Target, a DUF952 domain-containing protein from an Acidimicrobiales bacterium: MSIVAPALFHILGADEWAAAQAVGWYEPDGFAAEGFVHLSERDQILRPANLLYRGQADLSLLRIDPARLEAEVVYEPGSHGEAELFPHLYGQLNIDAVDDVIGFPCEPDGSFVLPAGL

Starting design, a 91-residue minibinder: NNMTKGQLQKRLAKLKAQFAKVYKVVKKIAAELLSLAAQVAKLQSKGQGAKKIKQLEQQMAELRKIMRKYVKQNPKLLFKMHKVRKALAAQ

Co-folded model of the target and the binder:
């Protein structure tokens, strides 16, 4: 029986990742108020990318092994009242759960497509 | 499941206060770590201060050990708060 959970993903600025490595944990802006980190499955990445990050440079995509996360992941509707469930991490992201950091540049028109080989 | 709405509200308030106390320490240590990292980067850009860089990196290592002890409490409190919020929503 295969029970390997699929990788999860998070979009952030390259400078945010550098800061997280310096402190040993990652939390986004607004974390104290919201109480969780927004994550995405592979096929969910482009929704926040094209909604929230359009035209932004110097972004990275974190690839996360959910088996290594120290906080609990709960699937819940997105912030915009969507029926689709998104993974929410109820705690800071321990950086040793990140197994790859991928450049995530936008297209010339500011939109995003998935990086090759993702 | 026998908790009243009022009992759940009191529990949530207590968890929020516990989270706020721990989170305040986490943010204070994180700010110090970022300050030390900036000092290291400045010295490295000048190509000088190898002894000072080692001293700062040792301080950062000690602070990260302290940070980890505190930050581990945040997920536990946040998840407990999530469960109480779900119970309140079911009322």
């Amino acid at each position: 029986m295969s029970i390997v959970a699929p990788a999860l993903f998070h979009i952030l600025g390259a400078d945010e990742w550098a800061a997280a490595q310096a402190v040993g944990w990652y939390e986004p802006d607004g974390f104290a108020a919201e109480g969780f980190v927004h994550l995405s499955e592979r096929d969910q990445i482009l929704r926040p990318a094209n909604l929230l990050y359009r035209g932004q440079a110097d972004l990275s995509l974190l690839r996360i092994d959910p088996a290594r996360l120290e906080a609990e992941v709960v699937y819940e509707p997105g912030s915009h009242g969507e029926a689709e469930l998104f993974p929410h991490l109820y705690g800071q992201l321990n950086i040793d759960a990140v197994d790859d950091v991928i450049g995530f540049p936008c297209e010339p028109d500011g939109s995003f497509v998935l990086p090759a080989g993702l | 499941n026998n908790m009243t709405k009022g009992q759940l509200q009191k529990r949530l308030a207590k968890l929020k206060a516990q989270f706020a106390k721990v989170y305040k320490v986490v943010k204070k240590i994180a700010a110090e770590l970022l300050s030390l990292a900036a000092q290291v980067a400045k010295l490295q850009s000048k190509g000088q201060g190898a002894k000072k860089i080692k001293q700062l990196e040792q301080q950062m290592a000690e602070l990260r050990k302290i940070m980890r002890k505190y930050v581990k409490q945040n997920p536990k409190l946040l998840f407990k708060m999530h469960k109480v919020r779900k119970a309140l929503a079911a009322q």

The site spans the target's helical Ala19, Ala22, Val23, Phe31 and Ala32, loop residues including Trp25, Glu27, Glu70, Glu72, Tyr90 and Gln92, and Val74 and Glu76 on a strand. The binder covers this mix of hydrophobic and acidic side chains with its first and second helices. All structures and outcomes here are computed, and none has been confirmed by experiment.

The first candidate, N74E in the binder's second helix, is predicted to be deleterious. Asn74 hydrogen-bonds to the target's Gln92, whereas glutamate loses that bond and sits near the target's Glu27. Repulsion is a likely cause, and binder Tyr23 also loses its hold on that same Glu27.

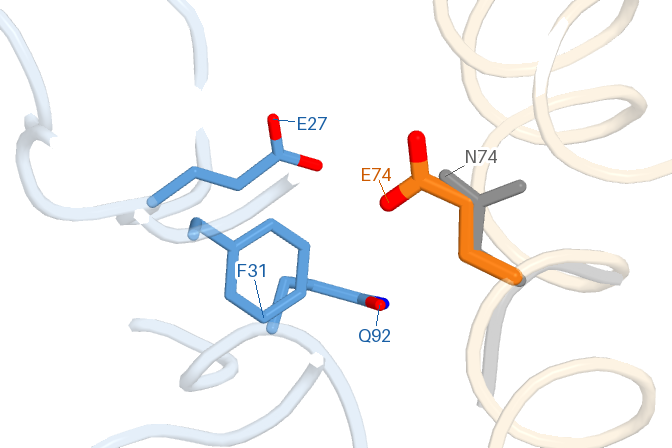
N74E near target Glu27, Phe31 and Gln92, with the old side chain gray, the new one orange and target residues blue. The close-ups each come from a single predicted structure, whose polar contacts are dashed; the text follows the consensus of the predictions, so the two can differ.

With F19Y, R68Y and L78V together, the modelled interaction gets much weaker. Binder Phe19 only grazes target Ala32, but Arg68 forms a salt bridge with target Glu70, and Leu78 rests against target Phe31, Gly35 and Tyr90. The variant has no reliable placement, and no single substitution can be blamed.

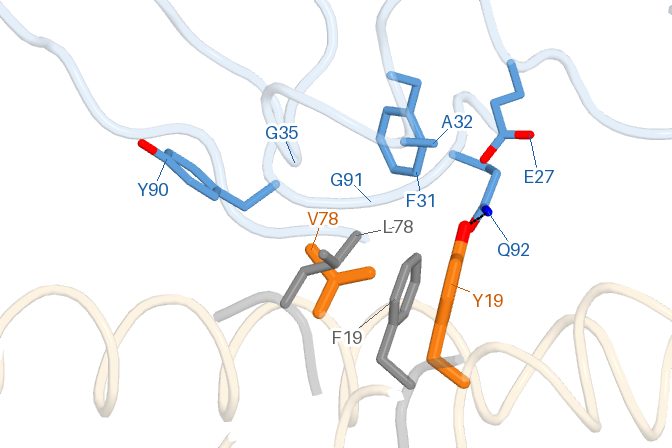
L78V and F19Y around target Phe31, Ala32, Gly35 and Tyr90.

F79R, in the second helix, is predicted to be beneficial. Phenylalanine lies against the target's Glu72 and Val74. Arginine keeps both contacts, reaches target Tyr90 and forms a salt bridge with Glu72, so it probably suits this spot by offering both a long aliphatic stem and a positive tip. This candidate becomes the current lead.

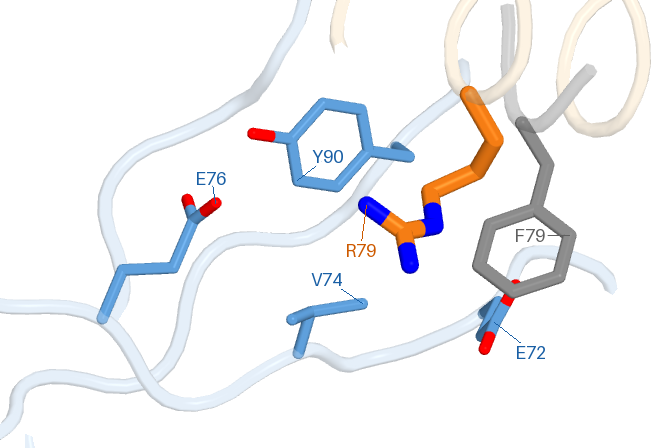
F79R beside target Glu72, Val74, Glu76 and Tyr90.

K27Y, in the first helix, is predicted to be strongly deleterious. Binder Lys27 pairs with the target's Glu27, a salt bridge that tyrosine cannot make. The model no longer settles on a binding mode, perhaps because of the added bulk as well as the lost charge.

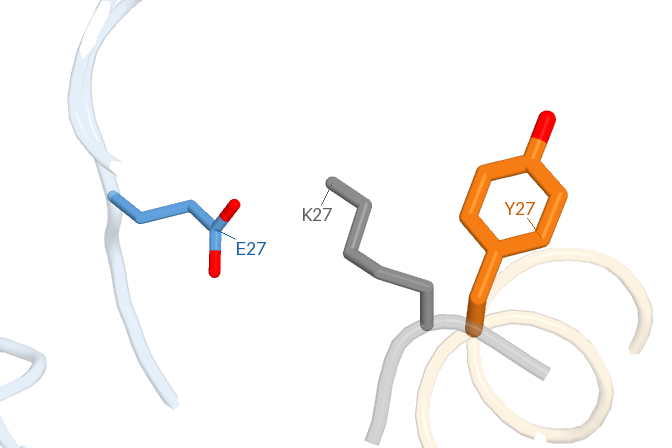
K27Y next to target Glu27.

L33F makes the modelled interaction far weaker. Leu33, on the first helix, sits against the target's Val23, and with phenylalanine the docking becomes uncertain. Both are hydrophobic, so the rigid, larger ring may simply fit poorly.

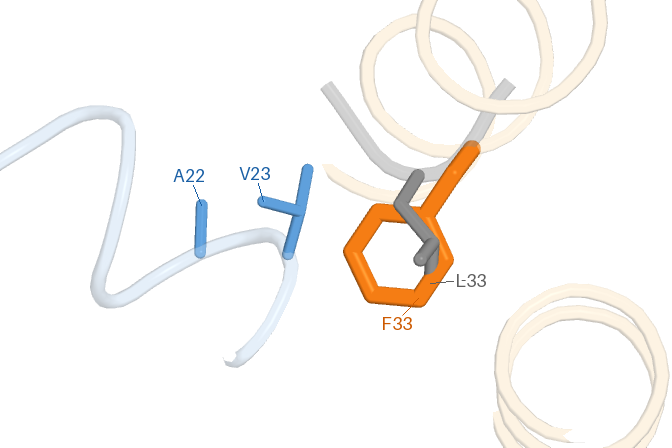
L33F beside target Ala22 and Val23.

The combination of F19Y, Y23E and K27P is predicted to be deleterious. Binder Tyr19 gains a hydrogen bond to the backbone of target Phe31. However, binder Glu23 trades tyrosine's contacts for a bond to target Gln92 and brings negative charge near target Glu27. Proline, a poor helix former, removes the salt bridge to that glutamate too.

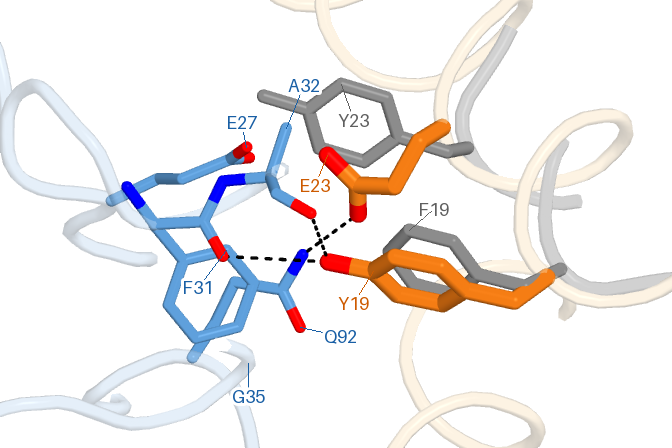
Y23E and F19Y near target Glu27, Phe31, Ala32 and Gln92.

With Y23R alone, the modelled interaction weakens sharply. Binder Tyr23 hydrogen-bonds to target Glu27 and lies across it, Phe31 and Ala32. Arginine keeps the Ala32 contact and forms a salt bridge with Glu27, but binder Lys27 loses its own. The charge pair has only changed hands, apparently at the cost of the ring's broad packing.

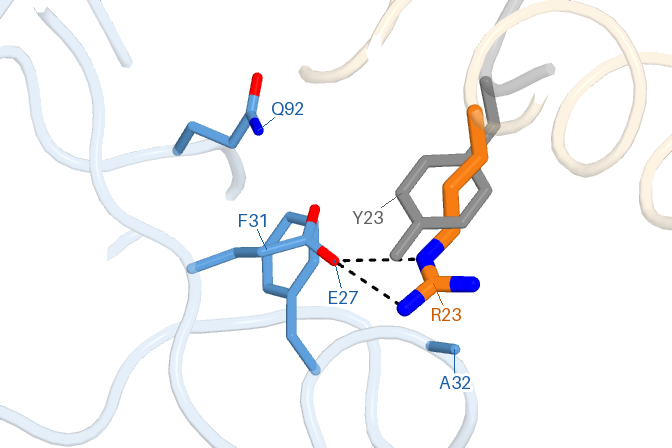
Y23R among target Glu27, Phe31, Ala32 and Gln92.

A30R, R68F and R79L together are predicted to be highly deleterious. The binder's small Ala30, which touches target Val23, becomes bulky, while the arginines paired with target Glu70 and Glu72 become hydrophobic. Crowding or lost charge could each explain why no dependable complex emerges.

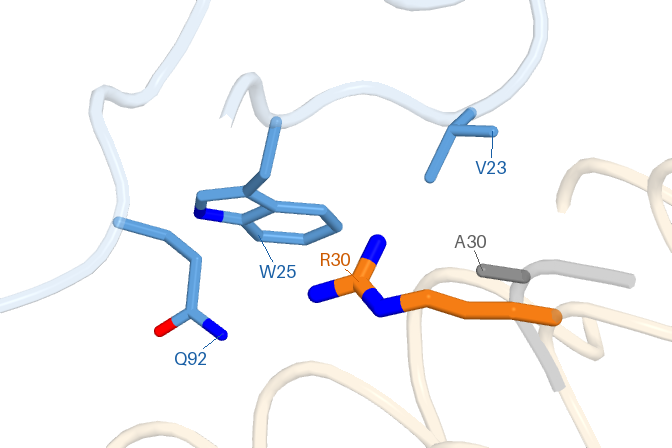
A30R, overlaid on the earlier pose, near target Val23, Trp25 and Gln92.

With N2Q, V26I and P75A, the modelled interaction gets stronger. Binder position 2, in a loop, has no lasting target contact either way, and position 26 only brushes target Gln92 before and after. Pro75 rests on target Ala71, while alanine lightly touches Ala71, Tyr90 and Gly91. These contacts don't explain the gain, though replacing a proline might steady the second helix. All three substitutions enter the current lead.

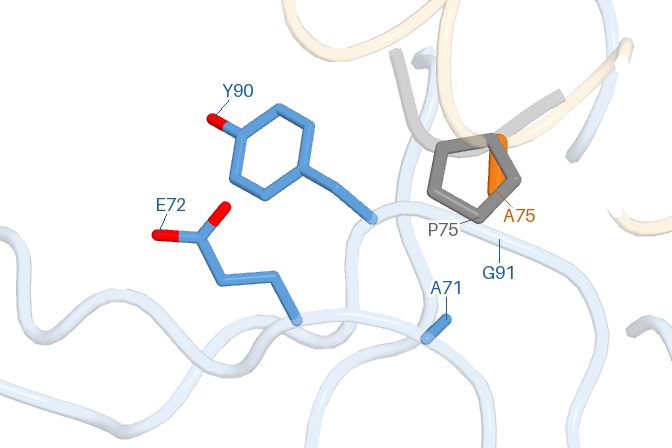
P75A beside target Ala71, Glu72, Tyr90 and Gly91.

Combining R68H, R79P and H82Y is predicted to be very deleterious. Both of the binder's salt-bridging arginines at these positions go, and a proline enters the second helix. Binder His82, which hydrogen-bonds to target Glu76 and Tyr90, also gives way to a larger ring. The variant cannot be placed with confidence.

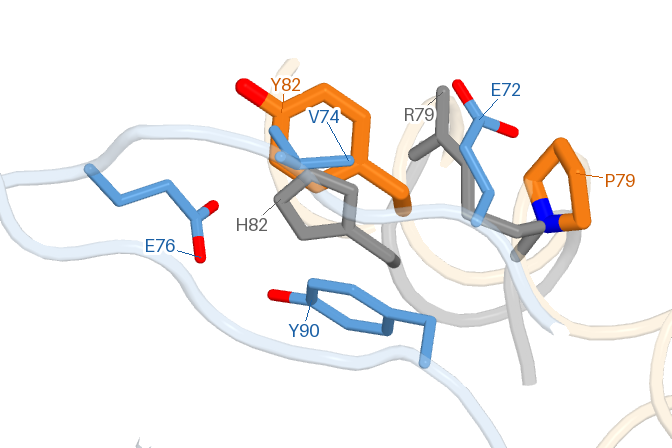
H82Y and R79P, overlaid on the earlier pose, near target Glu72, Val74, Glu76 and Tyr90.

I26V, R64E and L78I leave the modelled interaction much weaker. The first merely restores a starting residue. Binder Arg64, though, hydrogen-bonds to the backbone of target Ala22 and Val23 and leans on Trp25, and glutamate cannot donate such bonds. Isoleucine also reshapes the contact with target Phe31 and Tyr90. No clear pose remains to separate these effects.

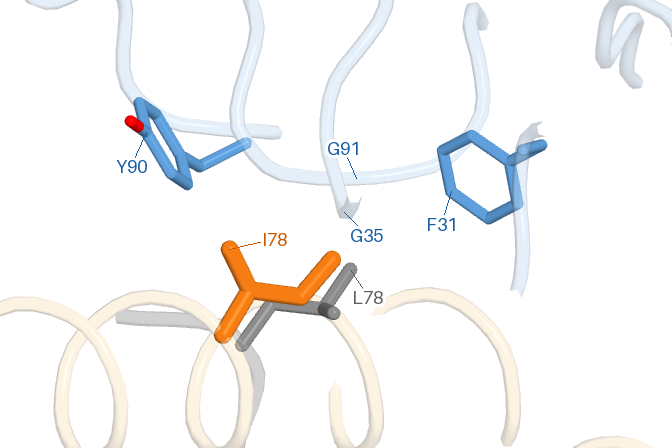
L78I, overlaid on the earlier pose, among target Phe31, Gly35, Tyr90 and Gly91.

R68K is predicted to be neutral. Like arginine, lysine lies along the target's Trp25 and forms a salt bridge with Glu70, suggesting that either long, positive side chain will do. The current lead keeps Arg68.

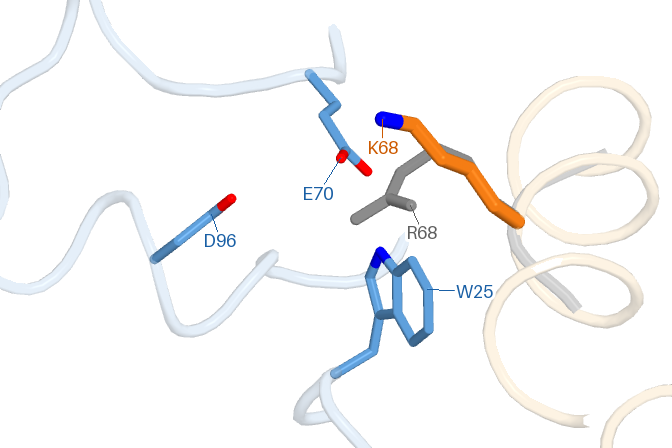
R68K near target Trp25, Glu70 and Asp96.

Y23R, V71G and L78W together make the modelled interaction far weaker. Binder Arg23 again takes the salt bridge from Lys27, and glycine gives up most of valine's contact with target Trp25. Tryptophan bonds to the backbone of target Ala33 and touches Glu34, Gly35 and Tyr90, but lacks leucine's contact with Phe31. Since Y23R is costly alone, the other two are hard to judge.

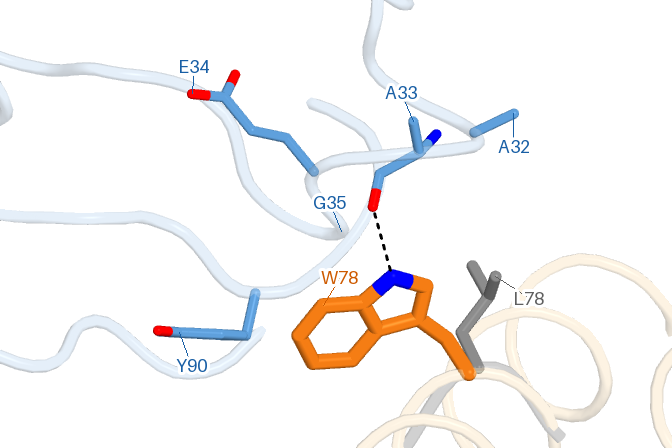
L78W, with the old binder overlaid on the new pose, near target Ala33, Glu34, Gly35 and Tyr90.

The candidate carrying L33I, L34M and R64F is predicted to be strongly deleterious. The two binder leucines cover target Val23, with Leu34 also reaching Ala19, and phenylalanine cannot reproduce Arg64's hydrogen bonds. All three changes converge on one patch, and the binder's position becomes uncertain.

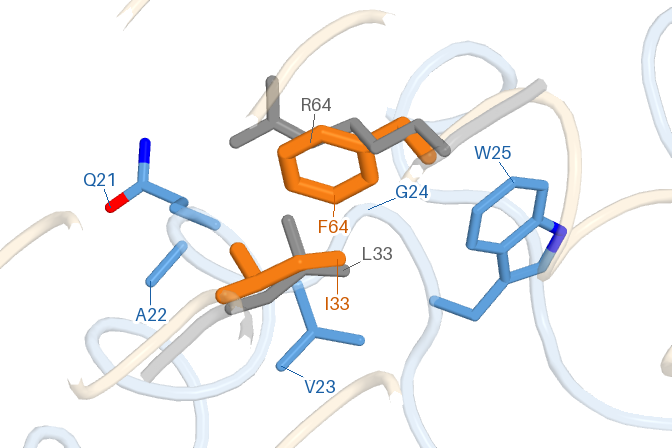
R64F and L33I, overlaid on the earlier pose, near target Ala22, Val23 and Trp25.

Under Y23I, K27P and V71S, the modelled interaction weakens greatly. None of the new residues keeps a stable target contact, where the old ones engaged target Glu27, Phe31, Ala32 and Trp25. Binder Arg79 also loses target Val74 and Tyr90, suggesting a wider shift of the interface.

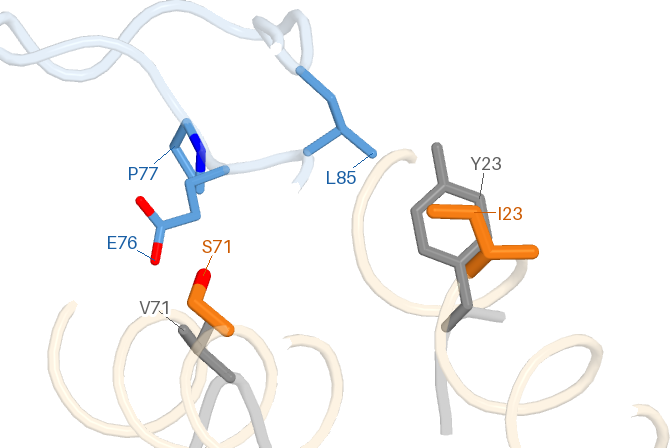
Y23I and V71S, with the old binder overlaid on the new pose, shown with target Glu76, Pro77 and Leu85.

L33V, L34E and H82V are jointly predicted to be highly deleterious. They shorten one binder leucine and put a charge in place of the other beside target Val23, while removing the histidine that bonds to target Glu76 and Tyr90. With both ends of the interface altered, the model finds no convincing arrangement.

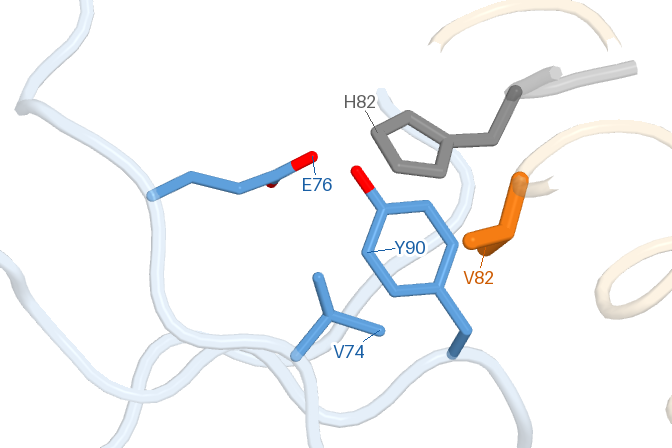
H82V beside target Val74, Glu76 and Tyr90.

A30T leaves the modelled interaction essentially unchanged. Threonine touches the target's Val23 just as alanine does, so this first-helix position seems to have room for a little more volume. Ala30 stays.

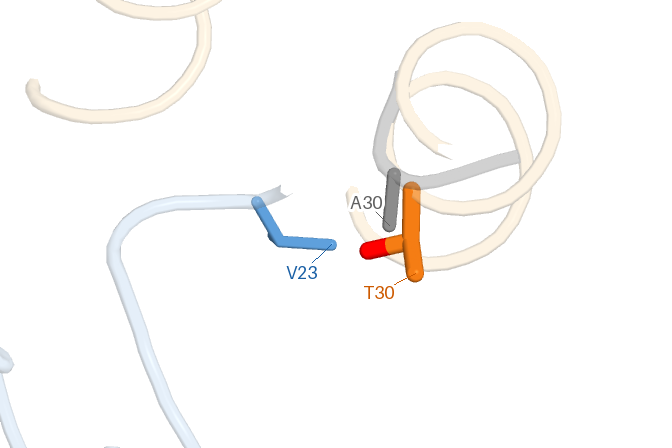
A30T next to target Val23.

F19N is predicted to be neutral. Binder Phe19 rests against target Ala32, and asparagine makes no persistent contact, which suggests that this packing contributes little. The current lead retains phenylalanine.

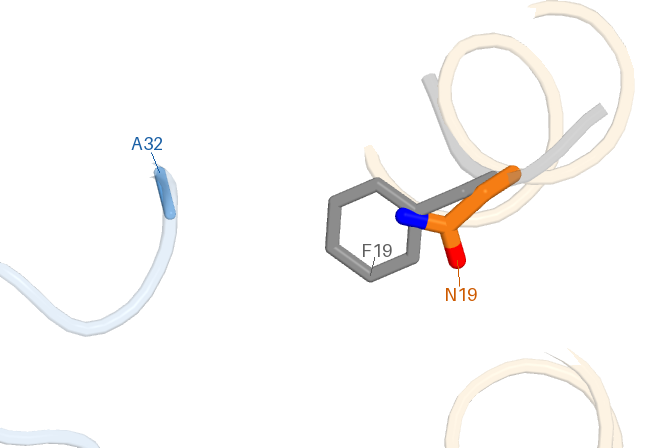
F19N near target Ala32.

With R64L, the modelled interaction gets much weaker and the pose becomes unreliable. Leucine is hydrophobic but cannot donate arginine's hydrogen bonds to the backbone of target Ala22 and Val23. This isolates position 64, and the candidates with glutamate or phenylalanine there are consistent with those bonds mattering.

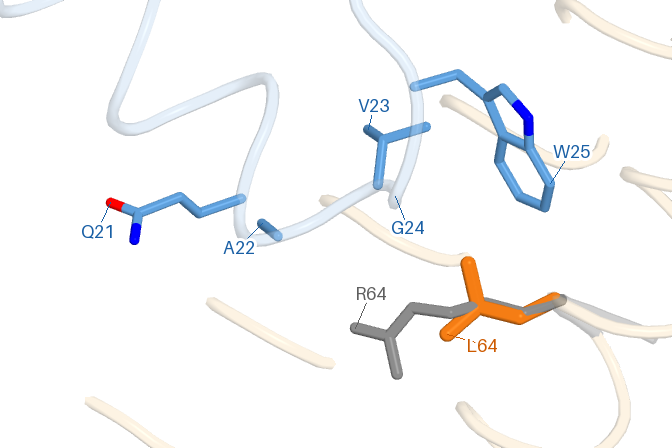
R64L, overlaid on the earlier pose, near target Ala22, Val23, Gly24 and Trp25.

The best design overall carries N2Q, V26I, P75A and F79R. Its modelled interface is confident, and its predicted interaction is much stronger than that of the start.

Final design: NQMTKGQLQKRLAKLKAQFAKVYKVIKKIAAELLSLAAQVAKLQSKGQGAKKIKQLEQQMAELRKIMRKYVKQNAKLLRKMHKVRKALAAQ

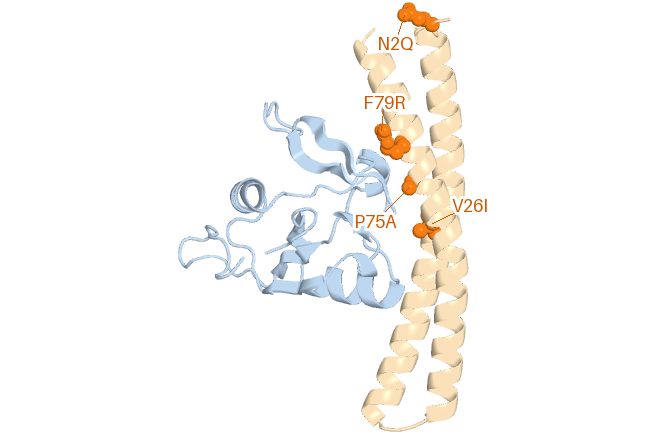
The final complex, with the target pale blue, the binder pale orange and side chains that differ from the start as orange spheres.

For this target, the predictions favor long, positive side chains facing its glutamates: binder Lys27 at target Glu27, arginine or lysine at binder position 68 for target Glu70, and binder Arg79 at target Glu72. They also favor binder Arg64 bonding to the backbone of target Ala22 and Val23, binder Tyr23 spanning target Glu27, Phe31 and Ala32, and binder Leu33 against target Val23. Binder Leu34, Val71, Leu78 and His82 complete the modelled interface, although they were changed only in combinations, so their individual importance is less certain. Binder position 30 accepts alanine or threonine, and position 19 can lose its ring.

The predictions disfavor acidic residues near target Glu27, aromatic rings at binder positions 27 and 33, and a hydrophobic replacement for Arg64. Positive charge appears to help where it adds to existing packing, as at binder position 79, and to hurt where it sacrifices packing and displaces another salt bridge, as at position 23.